# Side-chain swaps in a minibinder against a SpoIIAA-like protein

A lone tryptophan stood out among the leucines, methionines and phenylalanines of a mostly helical site on the target, a SpoIIAA-like protein from Gammaproteobacteria. The binder was an 81-residue minibinder. All structures and outcomes here were predicted by computation, and none was measured.

Target sequence: MLSIKKNGKNRLDIDFSGDLNGTEMEKALDDFVARSQDIEEGRMLYRIRDFHLPSFGAMMIKLSRIPELLRTMGHYDRVALLTDTDWLQTAAELEGKLFPGLDIKAFDLDEEDEAEAWLVQGVAQPA

Starting binder: SEEERKMERILRKLFPIYEGAQAAGAAAPSDLEKARRIYRDIKRRFRDMEDEFDPGNEDHRILRRYARRLLELFEEFLDAQ

Predicted starting complex, target first:
């Protein structure tokens, strides 16, 4: 299942588990794009538990929207990926190298404090 | 429309490549040779479909470049293991 929540002005938290069908993927991508529009120098905490490959329909929707997603990632400076799936950690850090100005760093699920500390580096303190 | 049908054909060919990349990533920690075999197959499949991207279509150009770069980075990762 998927949850997308703004956690502060320029912070987005995503919690994902399992898989998504095509309708769920379309809604998730629409929500992510919409909530990113007013974010600048953003920080994203992305938690993935119990990952399963998306359905064929969900995958087709995701692939078709990659150009839009690449543009939307321009709103973020850092993404912390929390997952116990080693290959996802590797894949995400490699994919992050395709985005200028974005750092993606992976953490195990039990390293939330370390991920949070890394994610908020360089953020101006709220007044 | 004709543009929607072209994109659907591209995506139908990319799907097994993307599925293969995830399978190769999942295999790499415990069976690197299996991961490399899967990767070589999907690299060949991507090369065989690469001329189907329309260079006049911006989304096709972006998608082609994204897929190619991701495969190159993943190959470098596997070679470093």
């Amino acid at each position: 299942m998927l949850s997308i929540k703004k956690n502060g002005k320029n912070r987005l938290d995503i919690d994902f588990s399992g898989d998504l069908n095509g309708t769920e993927m379309e809604k998730a991508l629409d929500d992510f794009v919409a909530r990113s529009q007013d974010i600048e120098e953003g920080r994203m905490l992305y938690r993935i538990r119990d990952f399963h490959l998306p359905s064929f329909g969900a995958m087709m929707i995701k692939l078709s929207r990659i150009p839009e997603l690449l543009r939307t990632m321009g709103h973020y400076d850092r993404v912390a990926l929390l997952t116990d799936t080693d290959w996802l950690q590797t894949a995400a850090e490699l994919e992050g190298k395709l985005f200028p100005g974005l750092d993606i760093k992976a953490f195990d699920l039990d390293e939330e404090d370390e991920a949070e500390a890394w994610l908020v580096q360089g953020v101006a303190q709220p007044a | 429309s004709e543009e929607e049908r072209k994109m659907e054909r591209i995506l139908r060919k990319l799907f097994p490549i993307y599925e293969g990349a995830q399978a190769a990533g999942a295999a790499a920690p415990s069976d690197l040779e299996k991961a490399r075999r899967i990767y070589r197959d999907i690299k060949r499949r991507f090369r065989d479909m690469e001329d189907e991207f329309d260079p006049g279509n911006e989304d096709h150009r972006i998608l082609r470049r994204y897929a190619r770069r991701l495969l190159e980075l993943f190959e470098e990762f596997l070679d470093a293991q």

At the start, binder helix 1 laid L11, F15 and Y18 against the target's F56 to S64 stretch, while A26 reached target W87. Binder helix 3 ran from target P67, past L98, to T90 and L94.

## 1. I62F/F74V

The double swap I62F/F74V in helix 3 ranked far lower than the start. Binder I62 had rested on target P67, and F74 had grazed target L94. The variant could not be placed reliably on the target, so added bulk at one position could not be separated from lost bulk at the other.

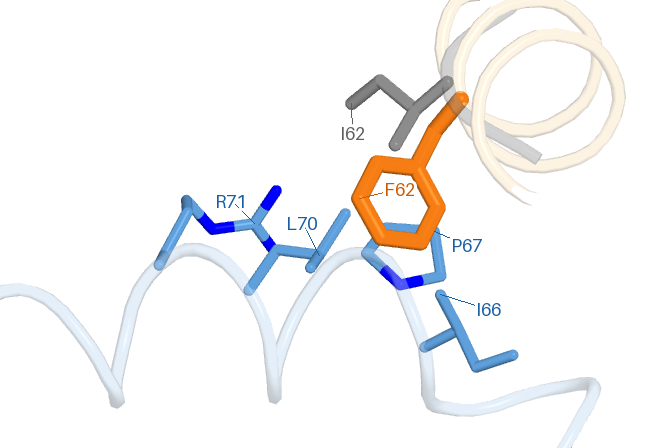
I62F overlaid on the earlier pose, with the old side chain gray, the new one orange and target I66, P67, L70 and R71 blue. These views use one predicted model apiece and draw its polar contacts as dashes; only those that persist from model to model count as bonds in the text.

## 2. E19W/D59E

Predicted binding was weaker with E19W/D59E. Binder E19, in helix 1, had lacked a stable partner, while D59, in helix 3, had touched target P67. No dependable complex emerged to show whether the large indole or the longer acid was responsible.

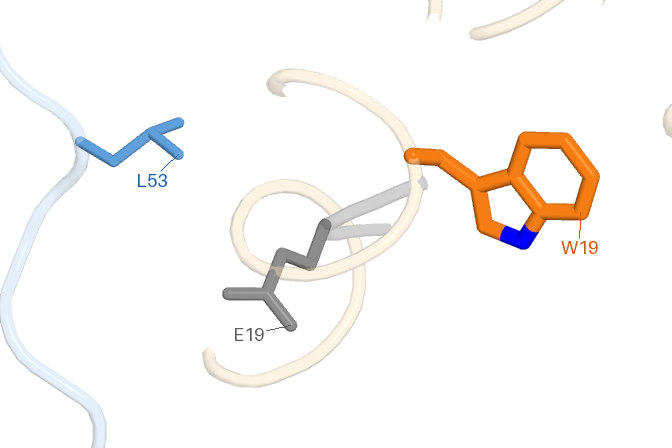
E19W overlaid on the earlier pose, with target L53.

## 3. R12E

R12E left the ranking essentially unchanged, and the start remained the running best. The helix 1 arginine had skimmed target F56 and M60, and glutamate skimmed only M60. Charge seemed to matter little beside these uncharged residues.

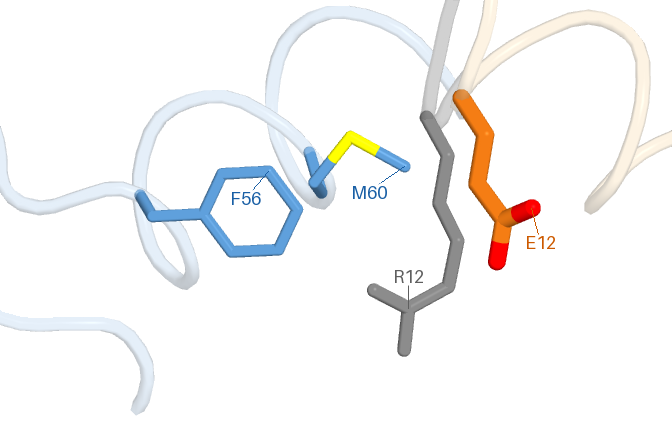
R12E with target F56 and M60.

## 4. R12L

The predicted effect of R12L was neutral, and the swap was not kept. Leucine settled against target F56 and M60 more fully than arginine had. Although it matched their hydrophobic character, closer contact brought no evident benefit.

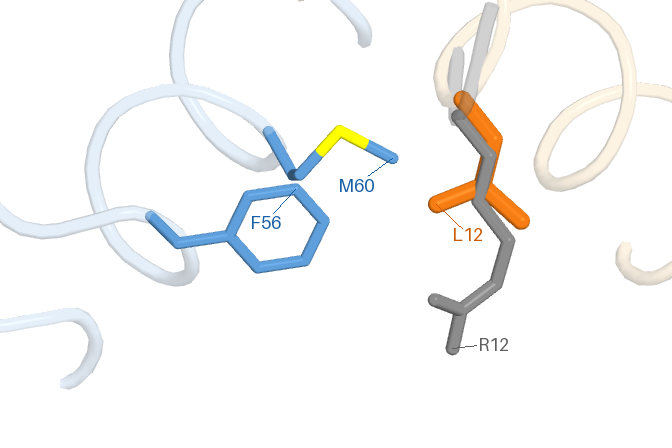
R12L beside target F56 and M60.

## 5. F74L

With F74L, the modelled interaction got weaker. The helix 3 phenylalanine had only brushed target L94, yet the leucine variant had no reliable placement. The ring may have supported the binder's own helical packing, since its target contact explained little.

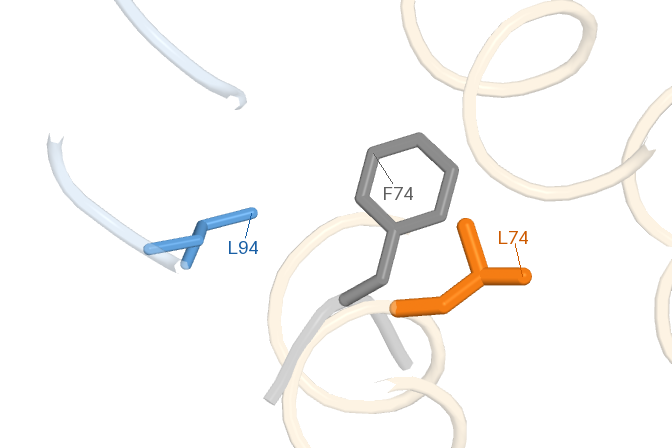
F74L with target L94.

## 6. R12F/I62L

R12F/I62L ranked lower than the start. Binder R12 had lain at the edge of target F56 and M60, and I62 against target P67, but the new contacts were uncertain. Earlier tolerance at position 12 cast suspicion on the altered branching at 62, though neither swap was tested alone.

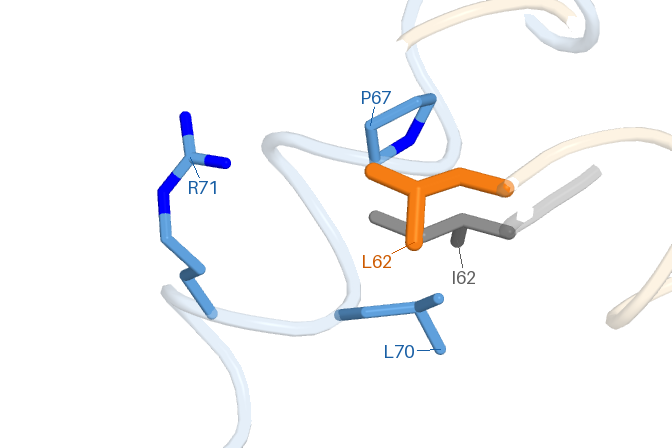
I62L with target P67, L70 and R71.

## 7. R12E/G25I

R12E/G25I strengthened predicted binding and became the running best. In helix 1, G25 had scarcely reached target W87, whereas isoleucine lay against W87, T90 and A91. Binder E12 now leaned on target M60. Because R12E alone had been neutral, the gain probably came from isoleucine covering nonpolar surface that glycine left open, perhaps also steadying the helix.

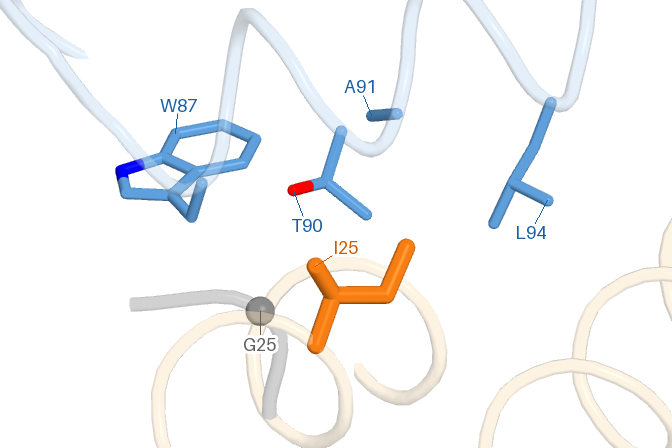
G25I with target W87, T90, A91 and L94.

## 8. F77I

F77I had a strongly negative predicted effect relative to the new running best. Near the end of helix 3, F77 had covered target T90 and L94. The variant gave no trustworthy pose, but a shorter, branched side chain plausibly could not span the same surface.

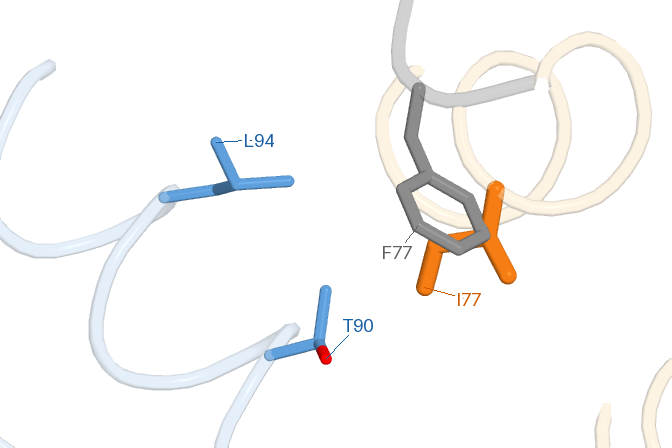
F77I with target T90 and L94.

## 9. L73M

The L73M variant ranked lower and was set aside. Binder L73, in helix 3, had sat against target K97 and L98. Methionine is also hydrophobic but more flexible, which may have loosened the fit, although the complex was too uncertain to tell.

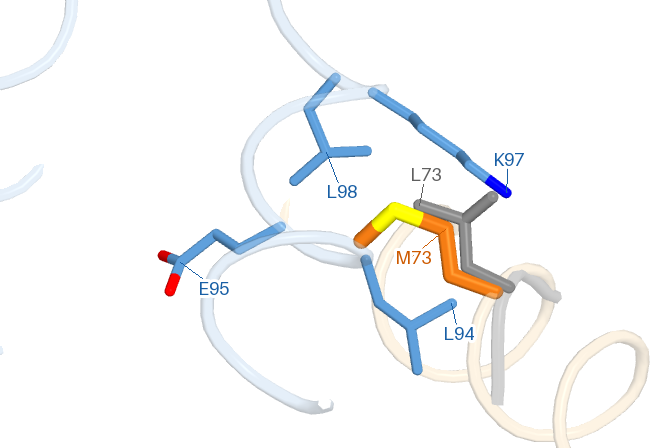
L73M overlaid on the earlier pose, with target L94, E95, K97 and L98.

## 10. F15V

F15V made the modelled interaction much stronger and joined R12E/G25I in the running best. In helix 1, valine kept phenylalanine's contacts with target F56 and M59 and added M60. Elsewhere, binder P16 met target F56, and binder Y66 reached target F99. The smaller hydrophobic side chain may have let both helices seat more closely.

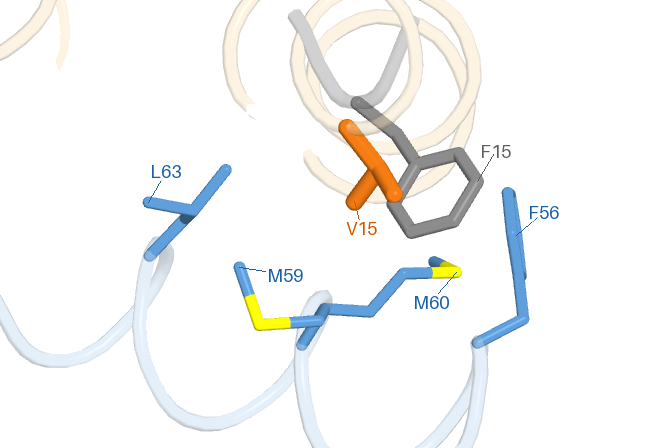
F15V with target F56, M59, M60 and L63.

## 11. V15A

Predicted binding weakened with V15A, so valine stayed. Alanine retained target F56 but lost M59 and M60. Shrinking this position evidently had a limit, as a methyl group seemed too short to reach the methionines.

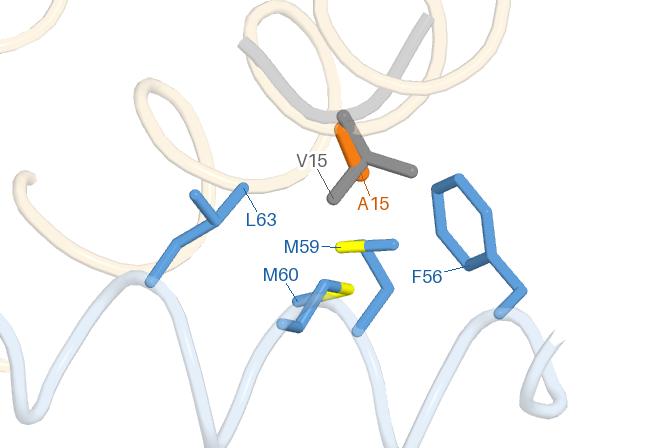
V15A beside target F56, M59, M60 and L63.

## 12. E12G/V15Y

E12G/V15Y ranked far below the running best. Binder E12 had by then rested on target F56 and M60, whereas glycine only grazed M60. Tyrosine contacted target F56 and M59 but missed M60, as phenylalanine had. Binder P16, Y18 and Y66 also parted from target F56, E95 and F99, respectively. The ring may have propped the interface open, though glycine could also have destabilized helix 1.

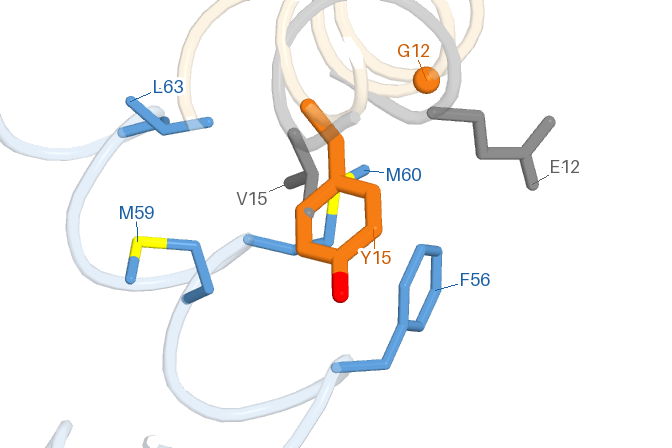
V15Y and E12G with target F56, M59, M60 and L63.

## 13. E19N

E19N made no appreciable difference to the ranking and was not carried forward. Acid and amide alike only brushed target M59, suggesting a peripheral role for this helix 1 position. Binder I25 lost touch with target A91 at no apparent cost.

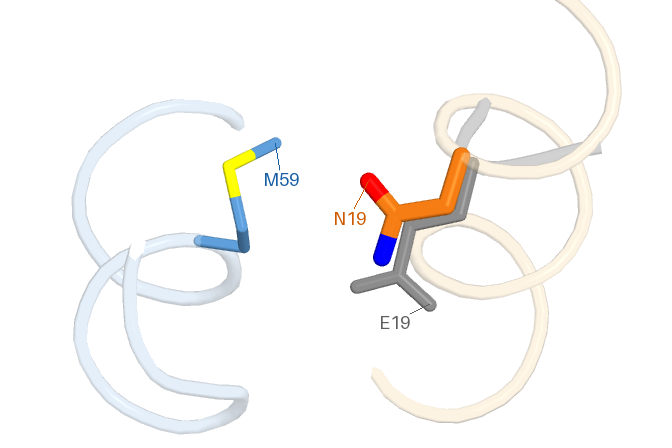
E19N with target M59.

## 14. I25F

For I25F, the predicted effect was negative. Phenylalanine kept target W87, T90 and A91 and added L94, but binder Y18, Y66 and F74 lost target E95, F99 and L94, respectively. The larger ring appeared to gain local contact by shifting the rest of the binder.

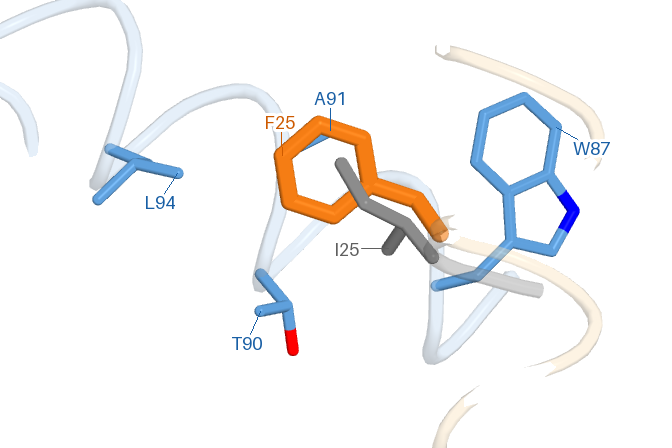
I25F with target W87, T90, A91 and L94.

## 15. L63Y

The binder swap L63Y weakened the modelled interaction. This helix 3 leucine had touched target I66 and P67. Tyrosine kept those, reached target L63 and S64, and hydrogen bonded to their backbone, while binder I25 gained target L94. However, binder P16, Y18 and D59 separated from target F56, L63 and P67, respectively. The new bonds perhaps could not repay that disturbance and the cost of stripping water from a hydroxyl.

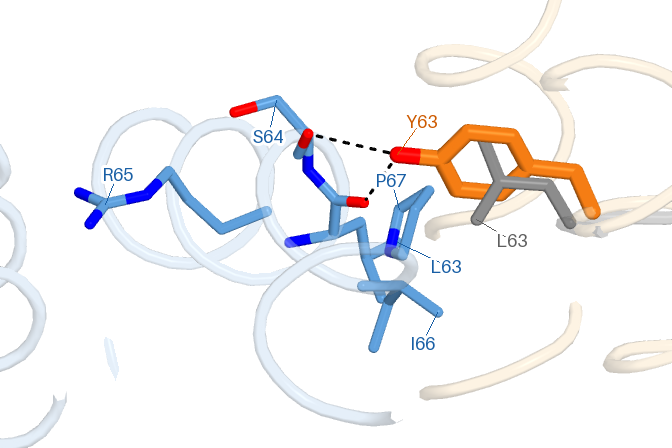
Binder L63Y with target L63, S64, R65, I66 and P67.

## 16. V15R

Predicted binding was far weaker with V15R. Arginine reached target F56 and M60 but lost M59, and the same contacts of binder P16, Y18 and Y66 disappeared as in variant 12. A long, charged side chain probably fitted neither the space nor the chemistry of this hydrophobic patch.

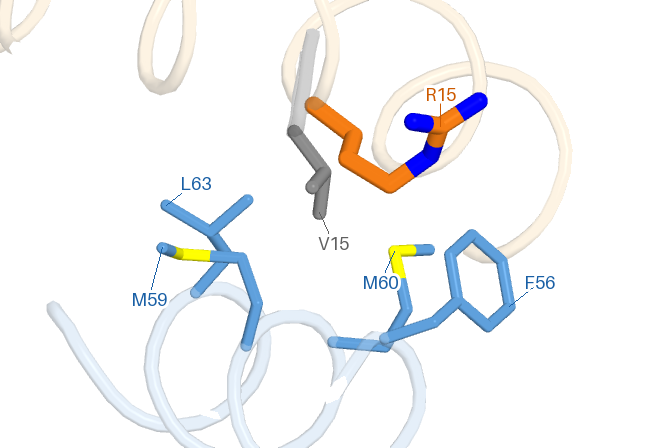
V15R with target F56, M59, M60 and L63.

## 17. Q22L/Y66I

Q22L/Y66I ranked about level with the running best and was not adopted. At position 22 in helix 1, both side chains lay against target W87. In helix 3, isoleucine kept target I66 and L70 but gave up E95, L98 and F99, including tyrosine's hydrogen bond to E95. Binder Y18 lost its hydrogen bond to target K62, and binder P16 and L63 left target F56 and P67, respectively. The contacts did not explain the tie, and any compensation by L22 went untested.

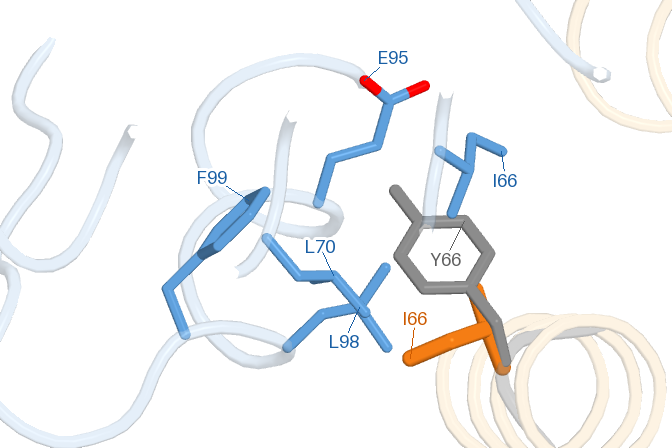
Binder Y66I with target I66, L70, E95, L98 and F99.

## 18. A67F

A67F ranked higher and became the running best. The helix 3 alanine had made no lasting contact, whereas phenylalanine extended to target L63, which binder L11 and Y18 also touched. The ring likely filled a hydrophobic gap between the binder helices, outweighing the loss of binder P16's contact with target F56.

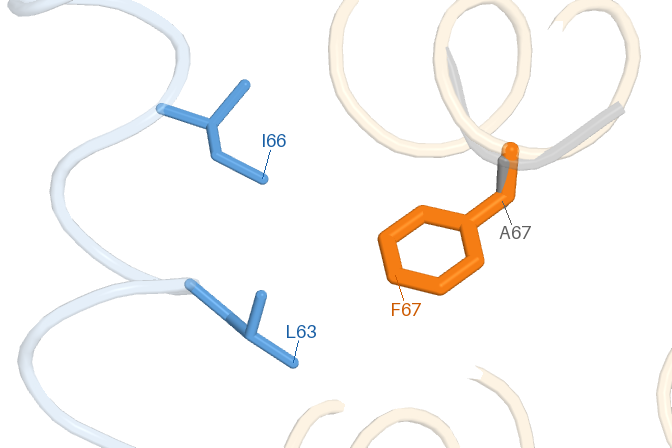
A67F with target L63 and I66.

## The final design and what the target wants

The best design overall carried R12E/F15V/G25I/A67F. It ranked far higher than the start, and its interface was predicted with confidence.

Final binder: SEEERKMERILEKLVPIYEGAQAAIAAAPSDLEKARRIYRDIKRRFRDMEDEFDPGNEDHRILRRYFRRLLELFEEFLDAQ

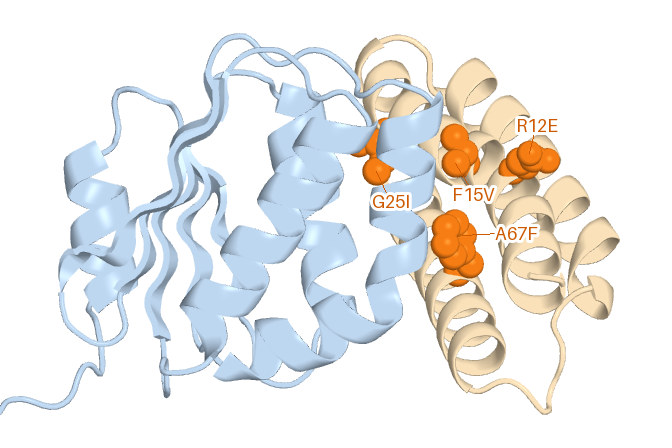
The final complex, with the target pale blue, the binder pale orange and side chains that differ from the start as orange spheres.

On binder helix 1, the predictions favored branched hydrophobic side chains of matched size: valine at 15 against target F56, M59 and M60, and isoleucine at 25 beside target W87. Binder L11 and Y18 also carried the interface, the latter hydrogen bonding to target K62 and E95, but neither was varied. Positions 12 and 19 tolerated the single swaps tried.

On binder helix 3, the predictions favored phenylalanine at 67 against target L63, leucine at 63 and 73, and the original rings at 74 and 77 near target L94. Binder D59 and I62, facing target P67, changed only in double swaps that ranked lower, so their individual needs remained uncertain. Binder Y66 made broad contact yet was replaceable alongside Q22L.

The predictions argued against alanine, arginine or an aromatic ring at binder position 15, the aromatic swaps tried at 25 and 63, methionine at 73, and smaller aliphatic residues at 74 and 77. Overall, they favored filling open hydrophobic space with just enough bulk to leave both helices seated.